Designing a nanobody against a Mucilaginibacter BLUF domain

A tyrosine stood out at this site, on a helix bordered by beta strands, with a leucine and a methionine nearby. The target was a BLUF domain-containing protein from Mucilaginibacter, and the binder was a nanobody.

Target sequence: MDLYYLIYTSVPVRPMNEPELQDLLRVAREANSRFDVTGLLISLPESFIQLIEGPRANIEQLYLNIMADKRHYGVTTLREGLIDKRFFPDWAMAFKSHDTRQCYQKALSLHDDKVLQLFDIIETS

Starting nanobody: QVQLQESGGGLVQAGGSLRLSCAASGSTSGITIMGWYRQAPGKQREFVAISFGSRTKYAGSVKGRFTISRDNAKNTVYLQMNSLEPEDTAVYYCNVNRPGGQYWGQGTQVTVSA

Predicted starting complex, target first:
């Protein structure tokens, strides 16, 4: 089975309060479970950065749905590719908050492994 | 790094057909996501059709009338537009979404007369 992953950013069309964020997570987890997808959502002050992973055909369809969703804009691919093992196998969508825009801006300007450090995939020690 | 060139726009009567083409050049190795967006005067740019690998997605307003297709050897994406309506009048933009960012063409005008 070919496992695939995608890391992308998006901007919600309006700011979300805590109940709206929890509803977003609930909807995302339901969709991910239906597609056999796991991942991590990182909430930044004005945007989201997400990793999704799963069977390649399912990732392709899910990402098309995400790009067509009018509740956000600026959906921009940061990384994609084949993987041997899931990074987050136990989570339909794990969640993490980051309060530093500097990490977000660096991830958007870098096309290397620094984006993987944001998800704690690459050990620094 | 990616340059996009649209062609195939023009003036057509309602009910007619047009085929848009978009050729990608430059750093095109590994492009997997190409699509079409459109912008009518005074409106926001909107999604029309996207291709990702062998999968496609269409806006509801064009589903069944428009078909996206791709020639990987030529790094070219097409939009076959059938049963055109005056509401389809817009500038149509080609888009590539890949690691490193999004790339846009200059747009091609499609005008559908009643």
């Amino acid at each position: 089975m070919d496992l695939y992953y995608l890391i992308y950013t998006s901007v919600p069309v309006r700011p979300m309060n805590e109940p709206e964020l929890q509803d977003l997570l609930r909807v995302a987890r339901e969709a991910n479970s239906r597609f056999d997808v796991t991942g991590l959502l990182i909430s930044l002050p004005e945007s989201f950065i997400q990793l999704i992973e799963g069977p390649r055909a399912n990732i392709e369809q899910l990402y098309l749905n995400i790009m067509a969703d009018k509740r956000h804009y600026g959906v921009t691919t940061l990384r994609e590719g084949l993987i041997d093992k899931r990074f987050f196998p136990d989570w339909a969508m794990a969640f993490k908050s980051h309060d530093t825009r500097q990490c977000y801006q660096k991830a958007l300007s870098l096309h290397d492994d620094k984006v993987l450090q944001l998800f704690d995939i690459i050990e620094t020690s | 790094q990616v340059q996009l060139q649209e062609s195939g726009g023009g003036l057509v009567q309602a009910g007619g057909s047009l085929r848009l083409s978009c050729a990608a050049s430059g750093s095109t190795s590994g492009i997997t996501i190409m699509g079409w967006y459109r912008q009518a005067p005074g409106k926001q740019r909107e999604f029309v059709a996207i291709s990702f690998g062998s999968r496609t997605k269409y806006a509801g307003s064009v589903k069944g009338r428009f078909t996206i297709s791709r020639d990987n050897a030529k790094n070219t994406v097409y939009l076959q537009m059938n049963s055109l309506e005056p509401e389809d009048t817009a500038v149509y933009y080609c888009n590539v979404n890949r690691p490193g960012g999004q790339y846009w063409g200059q747009g091609t005008q499609v005008t559908v007369s009643a």

All structures and binding effects here are model predictions, not experimental findings. Numbering is sequential rather than by an antibody scheme. Each design changed the best nanobody so far, called the incumbent, and was compared with it.

The first design changed glycine 53 to aspartate in CDR2 and glycine 100 to histidine in CDR3. The glycines had grazed target Glu60 and Thr77, respectively. The prediction was that the pair greatly weakened binding. No reliable pose emerged. Aspartate may have repelled the glutamate, or either loop may have needed glycine's flexibility.

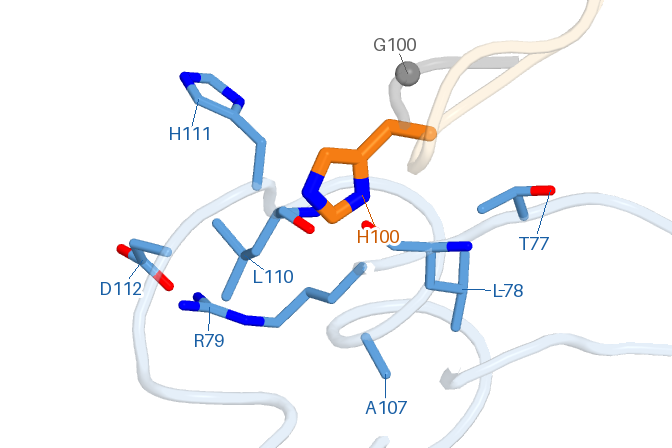
Glycine 100 to histidine, overlaid on the incumbent's pose near target Thr77 and Leu78, with the old side chain gray, the new orange and target residues blue. Dashes in these pictures mark polar contacts in a single prediction; the text follows the consensus of the predictions, so the two can differ.

Next came phenylalanine 52 to asparagine and arginine 55 to tyrosine, both in CDR2. The ring had rested against target Leu6, Glu60, Tyr63 and Leu64. The arginine had lain along target Ala57, Glu60 and Gln61, hydrogen bonding to the Ala57 backbone. Under these changes, predicted affinity fell sharply. The complex could not be modelled confidently, perhaps because both a hydrophobic anchor and a charge near the glutamate were gone.

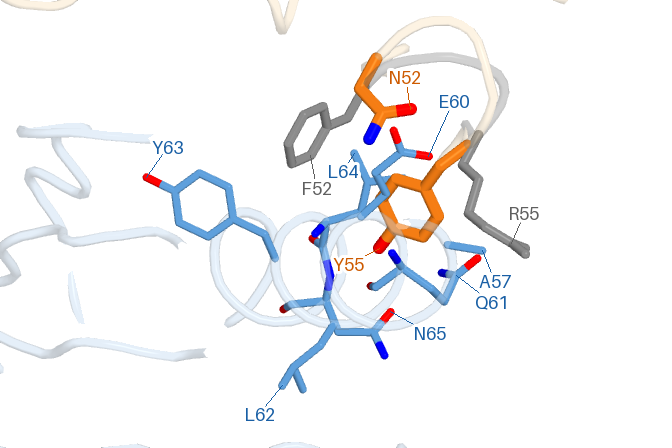
Phenylalanine 52 to asparagine and arginine 55 to tyrosine, overlaid on the incumbent's pose near target Glu60 and Leu64.

The same arginine, lying along the target helix, was then changed alone: arginine 55 to lysine. With lysine in place, the binder was predicted to bind more tightly, and this design became the incumbent. Lysine kept the packing and charge but lost the backbone bond. Binder Ser54 gained hydrogen bonds to target Glu60, and binder Asn97 reached target Met67, so the slimmer side chain may have let the loops settle.

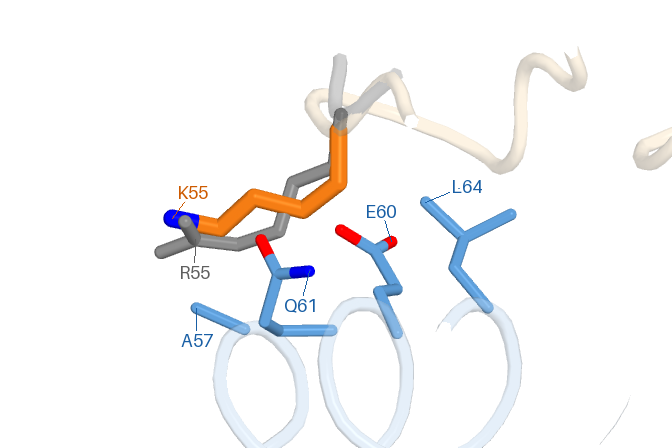
Arginine 55 to lysine, with target Ala57, Glu60 and Gln61.

Phenylalanine 52 to leucine replaced the ring that lay between target Leu6 and the helix. The change was rated affinity-reducing in the model. Leucine still met target Glu60 and Leu64 but missed Leu6 and Tyr63. Binder Ile31 gained packing, while binder Thr32 and Ser54 lost their hydrogen bonds. Hydrophobicity without the ring's reach was apparently insufficient.

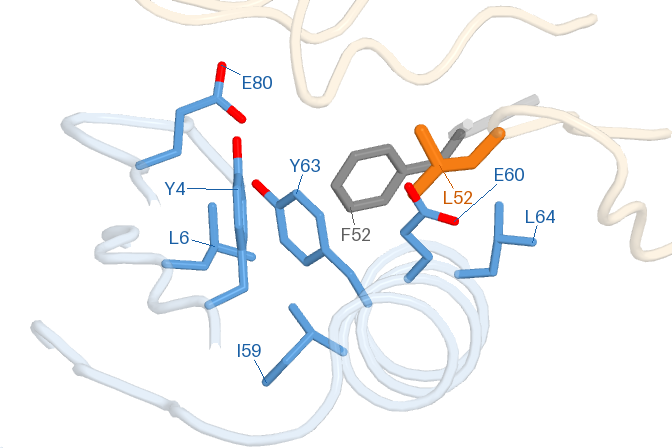
Phenylalanine 52 to leucine, with target Leu6, Tyr63 and Leu64.

Phenylalanine 52 to alanine removed that ring too, alongside arginine 98 to proline, at a CDR3 position that had skimmed target Thr77. Taken together, they appeared to disfavor predicted binding strongly. Alanine reached only target Leu64, binder Ser54 lost its bonds, and proline remained peripheral. The vacated space probably hurt, though proline could also have contributed.

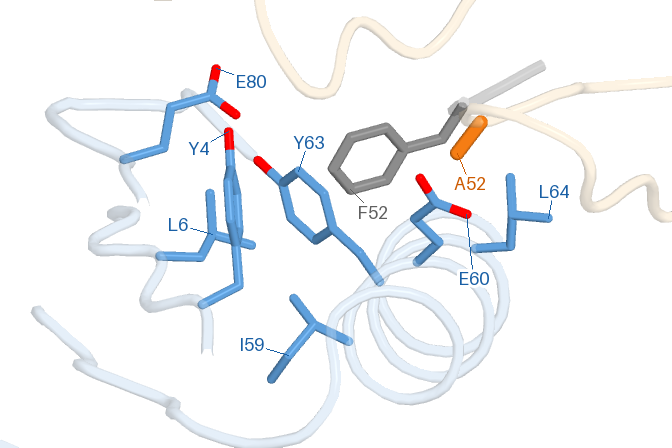
Phenylalanine 52 to alanine, with target Leu6, Tyr63 and Leu64.

In CDR3, proline 99 to arginine accompanied glutamine 102 to glutamate. The proline had lain against target Thr77, Leu78 and Arg79, and the glutamine had bonded to the target's Val75 backbone. The expectation was much weaker binding. Both new residues made only glancing contact. Glutamate lacks glutamine's amide donor, and arginine may have been unwelcome near the target's own arginine.

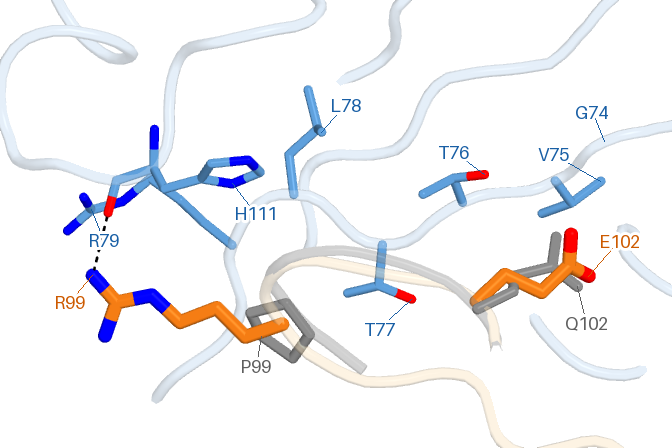
Proline 99 to arginine and glutamine 102 to glutamate, with target Val75, Thr77 and Arg79.

Asparagine 97 to phenylalanine altered a CDR3 residue that had touched target Met67 and bonded to the Val75 backbone and to Thr77, both backbone and side chain. Under this change, computed affinity dropped steeply. No dependable pose was found. A bulky ring could not supply the amide's hydrogen bonds, which was the likely cost.

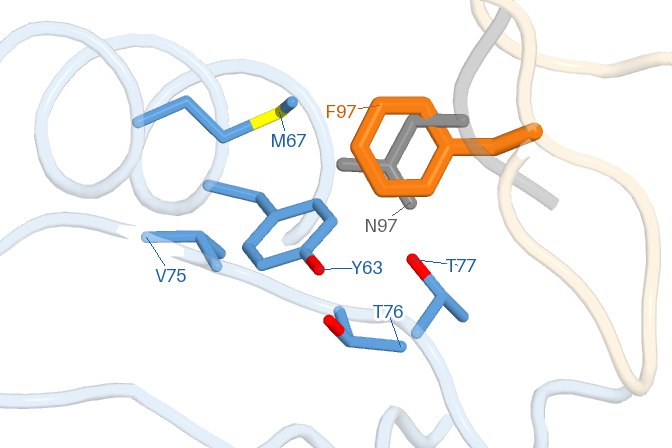
Asparagine 97 to phenylalanine, with target Met67, Val75 and Thr77.

Arginine 98 to glycine and proline 99 to glycine removed a light touch on target Thr77 and the proline's packing from Thr77 to Arg79. Once both were in place, the binder was expected to hold the target more tightly, making this the incumbent. The new glycines made little contact, but binder Gly100 formed a backbone-to-backbone bond with target Thr77, and binder Thr32 packed against target Glu80. A suppler loop may have fitted the strand better.

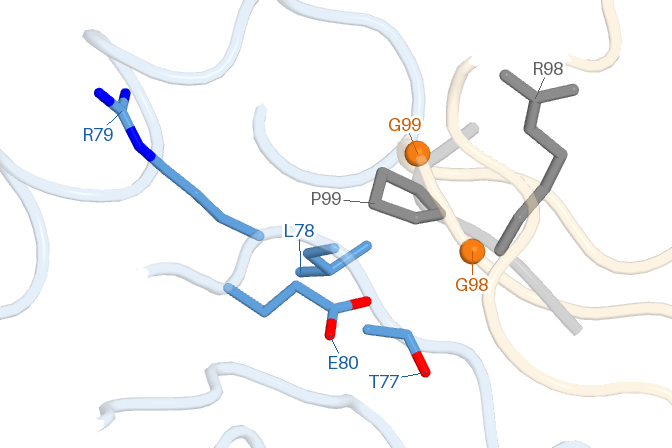
Arginine 98 to glycine and proline 99 to glycine, with target Thr77, Leu78 and Arg79.

Serine 51 to aspartate in CDR2 came with glycine 101 to isoleucine in CDR3. The serine had brushed target Leu64, and the glycine target Thr76 and Thr77. The model marked the pair as strongly affinity-reducing. It gave no trustworthy pose, and such faint original contacts did not explain why.

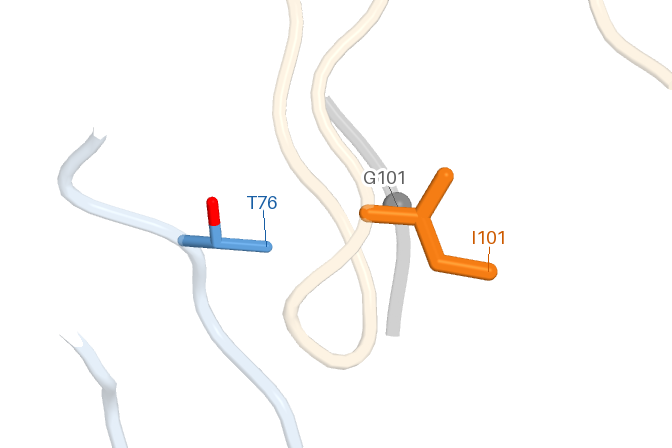
Glycine 101 to isoleucine, overlaid on the incumbent's pose near target Thr76.

Glycine 99 to asparagine added a side chain where the loop had grazed target Thr77 and Leu78. On its own, it appeared about neutral for predicted binding, and the incumbent stayed. Asparagine bonded to the target's Glu80 backbone and binder Gln102 met target Thr76, but binder Gly100 lost its bond. The gains and loss may have cancelled.

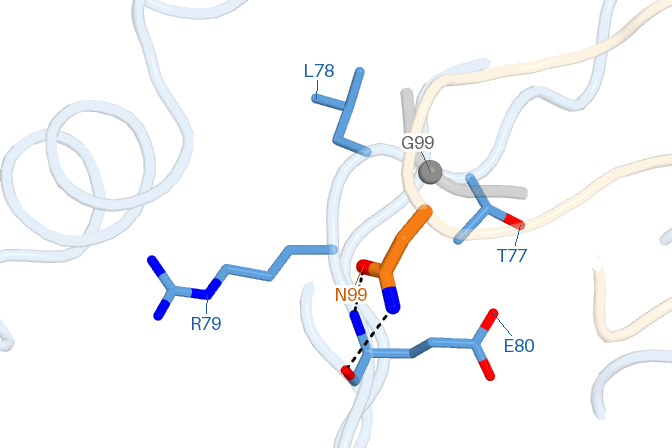
Glycine 99 to asparagine, with target Thr77, Leu78 and Glu80.

In CDR1, threonine 32 to serine was paired with isoleucine 33 to glutamine. The threonine had bonded to and packed against target Glu80, and the isoleucine had rested on target Tyr63 and Met67. The forecast was stronger binding, so both were carried forward. Serine kept the hydrogen bond. Glutamine kept the packing and added a bond to target Thr77, which binder Gly99 now also bound through the backbone, while binder Asn97 lost its bond to that side chain. Glutamine plausibly suited this border between hydrophobic and polar surfaces, although neither change was tested alone.

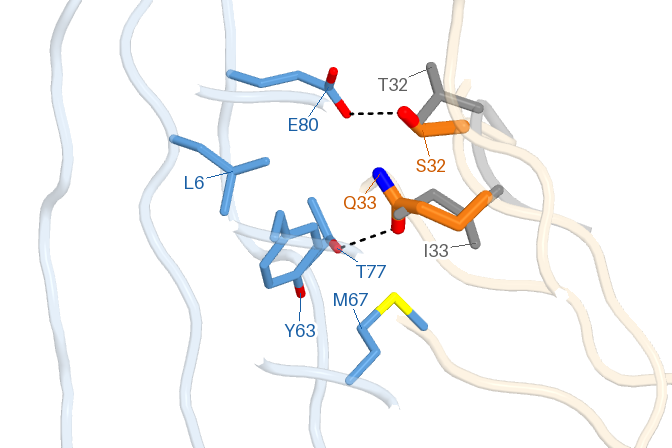
Threonine 32 to serine and isoleucine 33 to glutamine, with target Tyr63, Met67, Thr77 and Glu80.

Serine 32 to asparagine swapped the hydroxyl bonded to target Glu80 for an amide. Under this change, modelled affinity moved far downward. The bond survived, but binder Gly99 lost its link to target Thr77, and binder Lys55 shifted from target Gln61 to Leu64. The longer side chain may have nudged the binder out of position.

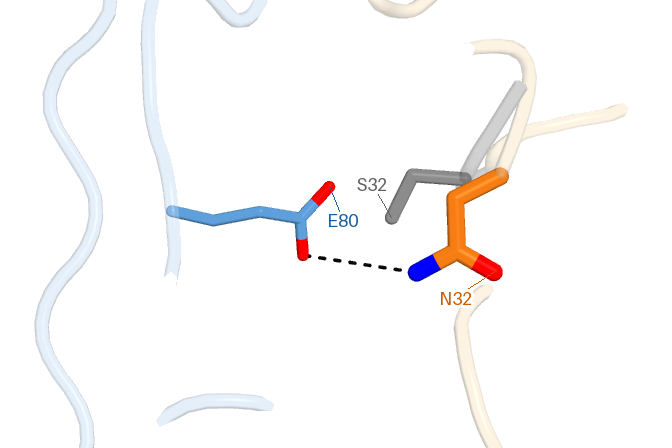
Serine 32 to asparagine, with target Glu80.

Glycine 98 to leucine added bulk at a position that had scarcely met target Thr77. With leucine adopted, the binder was predicted to bind much more loosely. Leucine itself remained marginal. Binder Asn97 regained its bond to the Thr77 side chain, but binder Gln33 lost target Tyr63 and Thr77. Arginine had been accommodated here earlier, so altered loop shape seemed likelier than simple crowding.

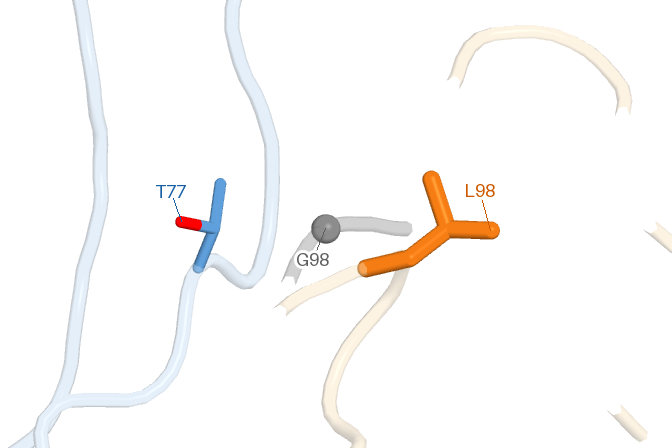
Glycine 98 to leucine, with target Thr77.

Glycine 98 to tyrosine and glycine 100 to leucine replaced residues that had, respectively, brushed target Thr77 and bonded to its backbone. The computed verdict was strongly affinity-reducing. No convincing pose resulted, possibly because the loop could no longer follow the strand.

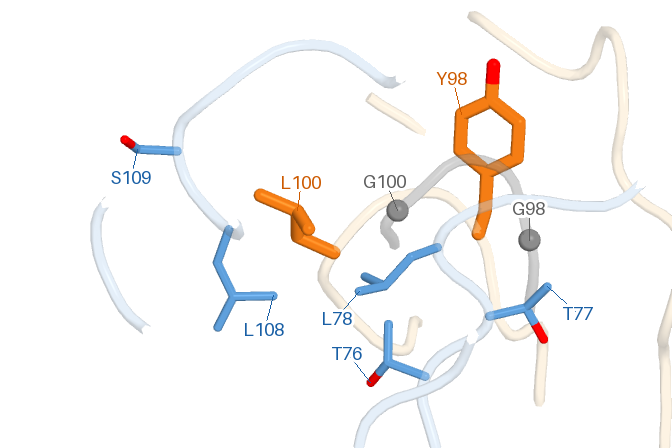
Glycine 98 to tyrosine and glycine 100 to leucine, overlaid on the incumbent's pose near target Thr76, Thr77 and Leu78.

Phenylalanine 52 to asparagine returned with lysine 55 to glutamine, replacing the ring against target Tyr63 and Leu64 and the positive side chain along target Glu60. Together they appeared to disfavor modelled binding heavily. The pose was uncertain. As before, ring and charge went together, so their effects could not be separated.

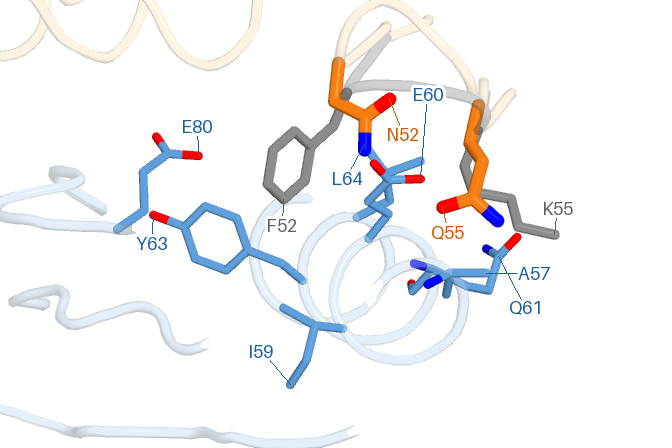
Phenylalanine 52 to asparagine and lysine 55 to glutamine, overlaid on the incumbent's pose near target Glu60, Tyr63 and Leu64.

Lysine 57 to phenylalanine changed a CDR2 residue that had stretched over target Leu64, Asn65 and Ala68 and bonded to Asn65. The prediction was far weaker binding. The binder could not be placed reliably. A rigid ring probably could not replace a flexible chain with a polar tip.

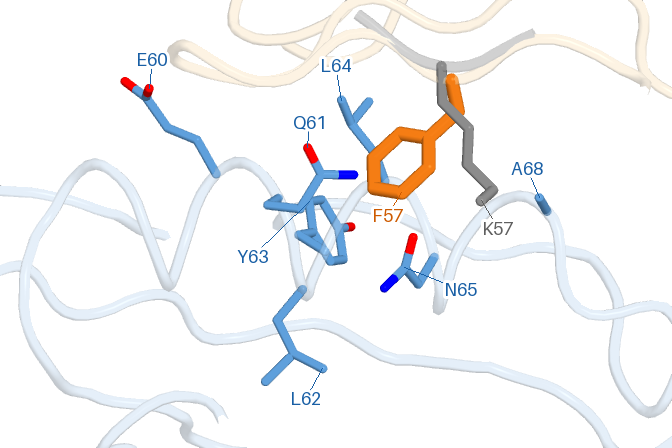
Lysine 57 to phenylalanine, overlaid on the incumbent's pose near target Leu64, Asn65 and Ala68.

Isoleucine 50 to arginine and serine 54 to isoleucine also lay in CDR2. The isoleucine had covered target Leu64 and Met67, and the serine had bonded to target Glu60. Under the pair, expected affinity fell a long way. No credible pose remained. Either a charge on the hydrophobic patch or the missing hydroxyl could have been responsible.

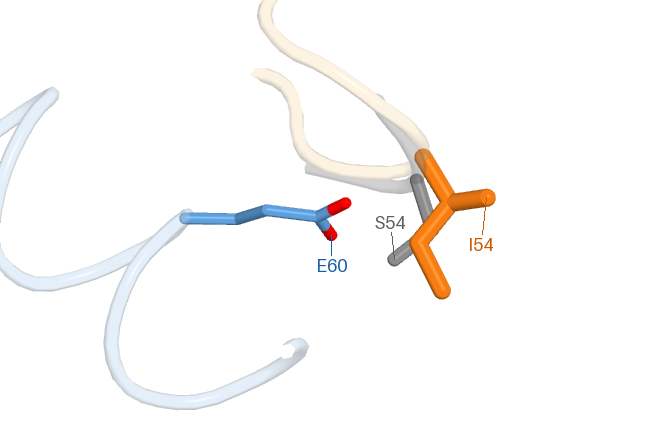
Serine 54 to isoleucine, overlaid on the incumbent's pose near target Glu60.

The best design overall carried Ser32, Gln33, Lys55, Gly98 and Gly99. It was predicted to bind far better than the starting nanobody, with a confidently modelled interface.

Final nanobody: QVQLQESGGGLVQAGGSLRLSCAASGSTSGISQMGWYRQAPGKQREFVAISFGSKTKYAGSVKGRFTISRDNAKNTVYLQMNSLEPEDTAVYYCNVNGGGGQYWGQGTQVTVSA

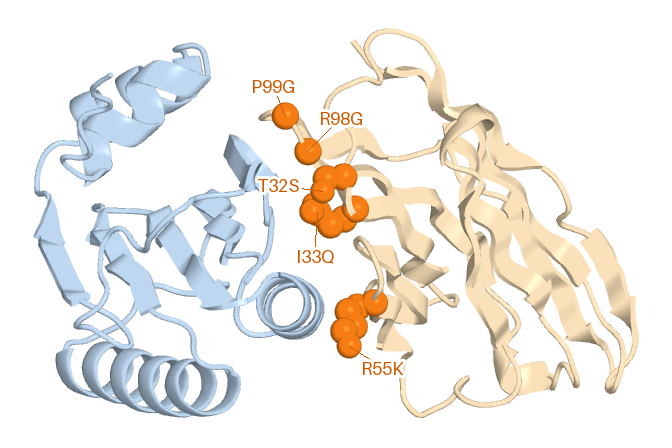
The final complex, with the target pale blue, the binder pale orange and side chains that differ from the start as orange spheres.

On the target's helix, the predictions favored hydrophobic cover edged by polar groups. Binder Phe52 reached target Leu6, Tyr63 and Leu64, with binder Ile50 on Leu64 and Met67 and framework Phe47 on Ala68. Binder Ser54 and Lys55 suited target Glu60, and binder Lys57 suited target Asn65.

Along the strand, they favored hydrogen bonds: binder Asn97 and Gln102 to the target backbone, a glycine-rich CDR3 and Gln33 at target Thr77, and a small hydroxyl residue at binder position 32 for target Glu80. Position 99 also tolerated asparagine. They disfavored shrinking Phe52, putting rings at 57 or 97, asparagine at 32 and leucine at 98. Larger residues at 100 and 101 also fared poorly, though only in paired changes.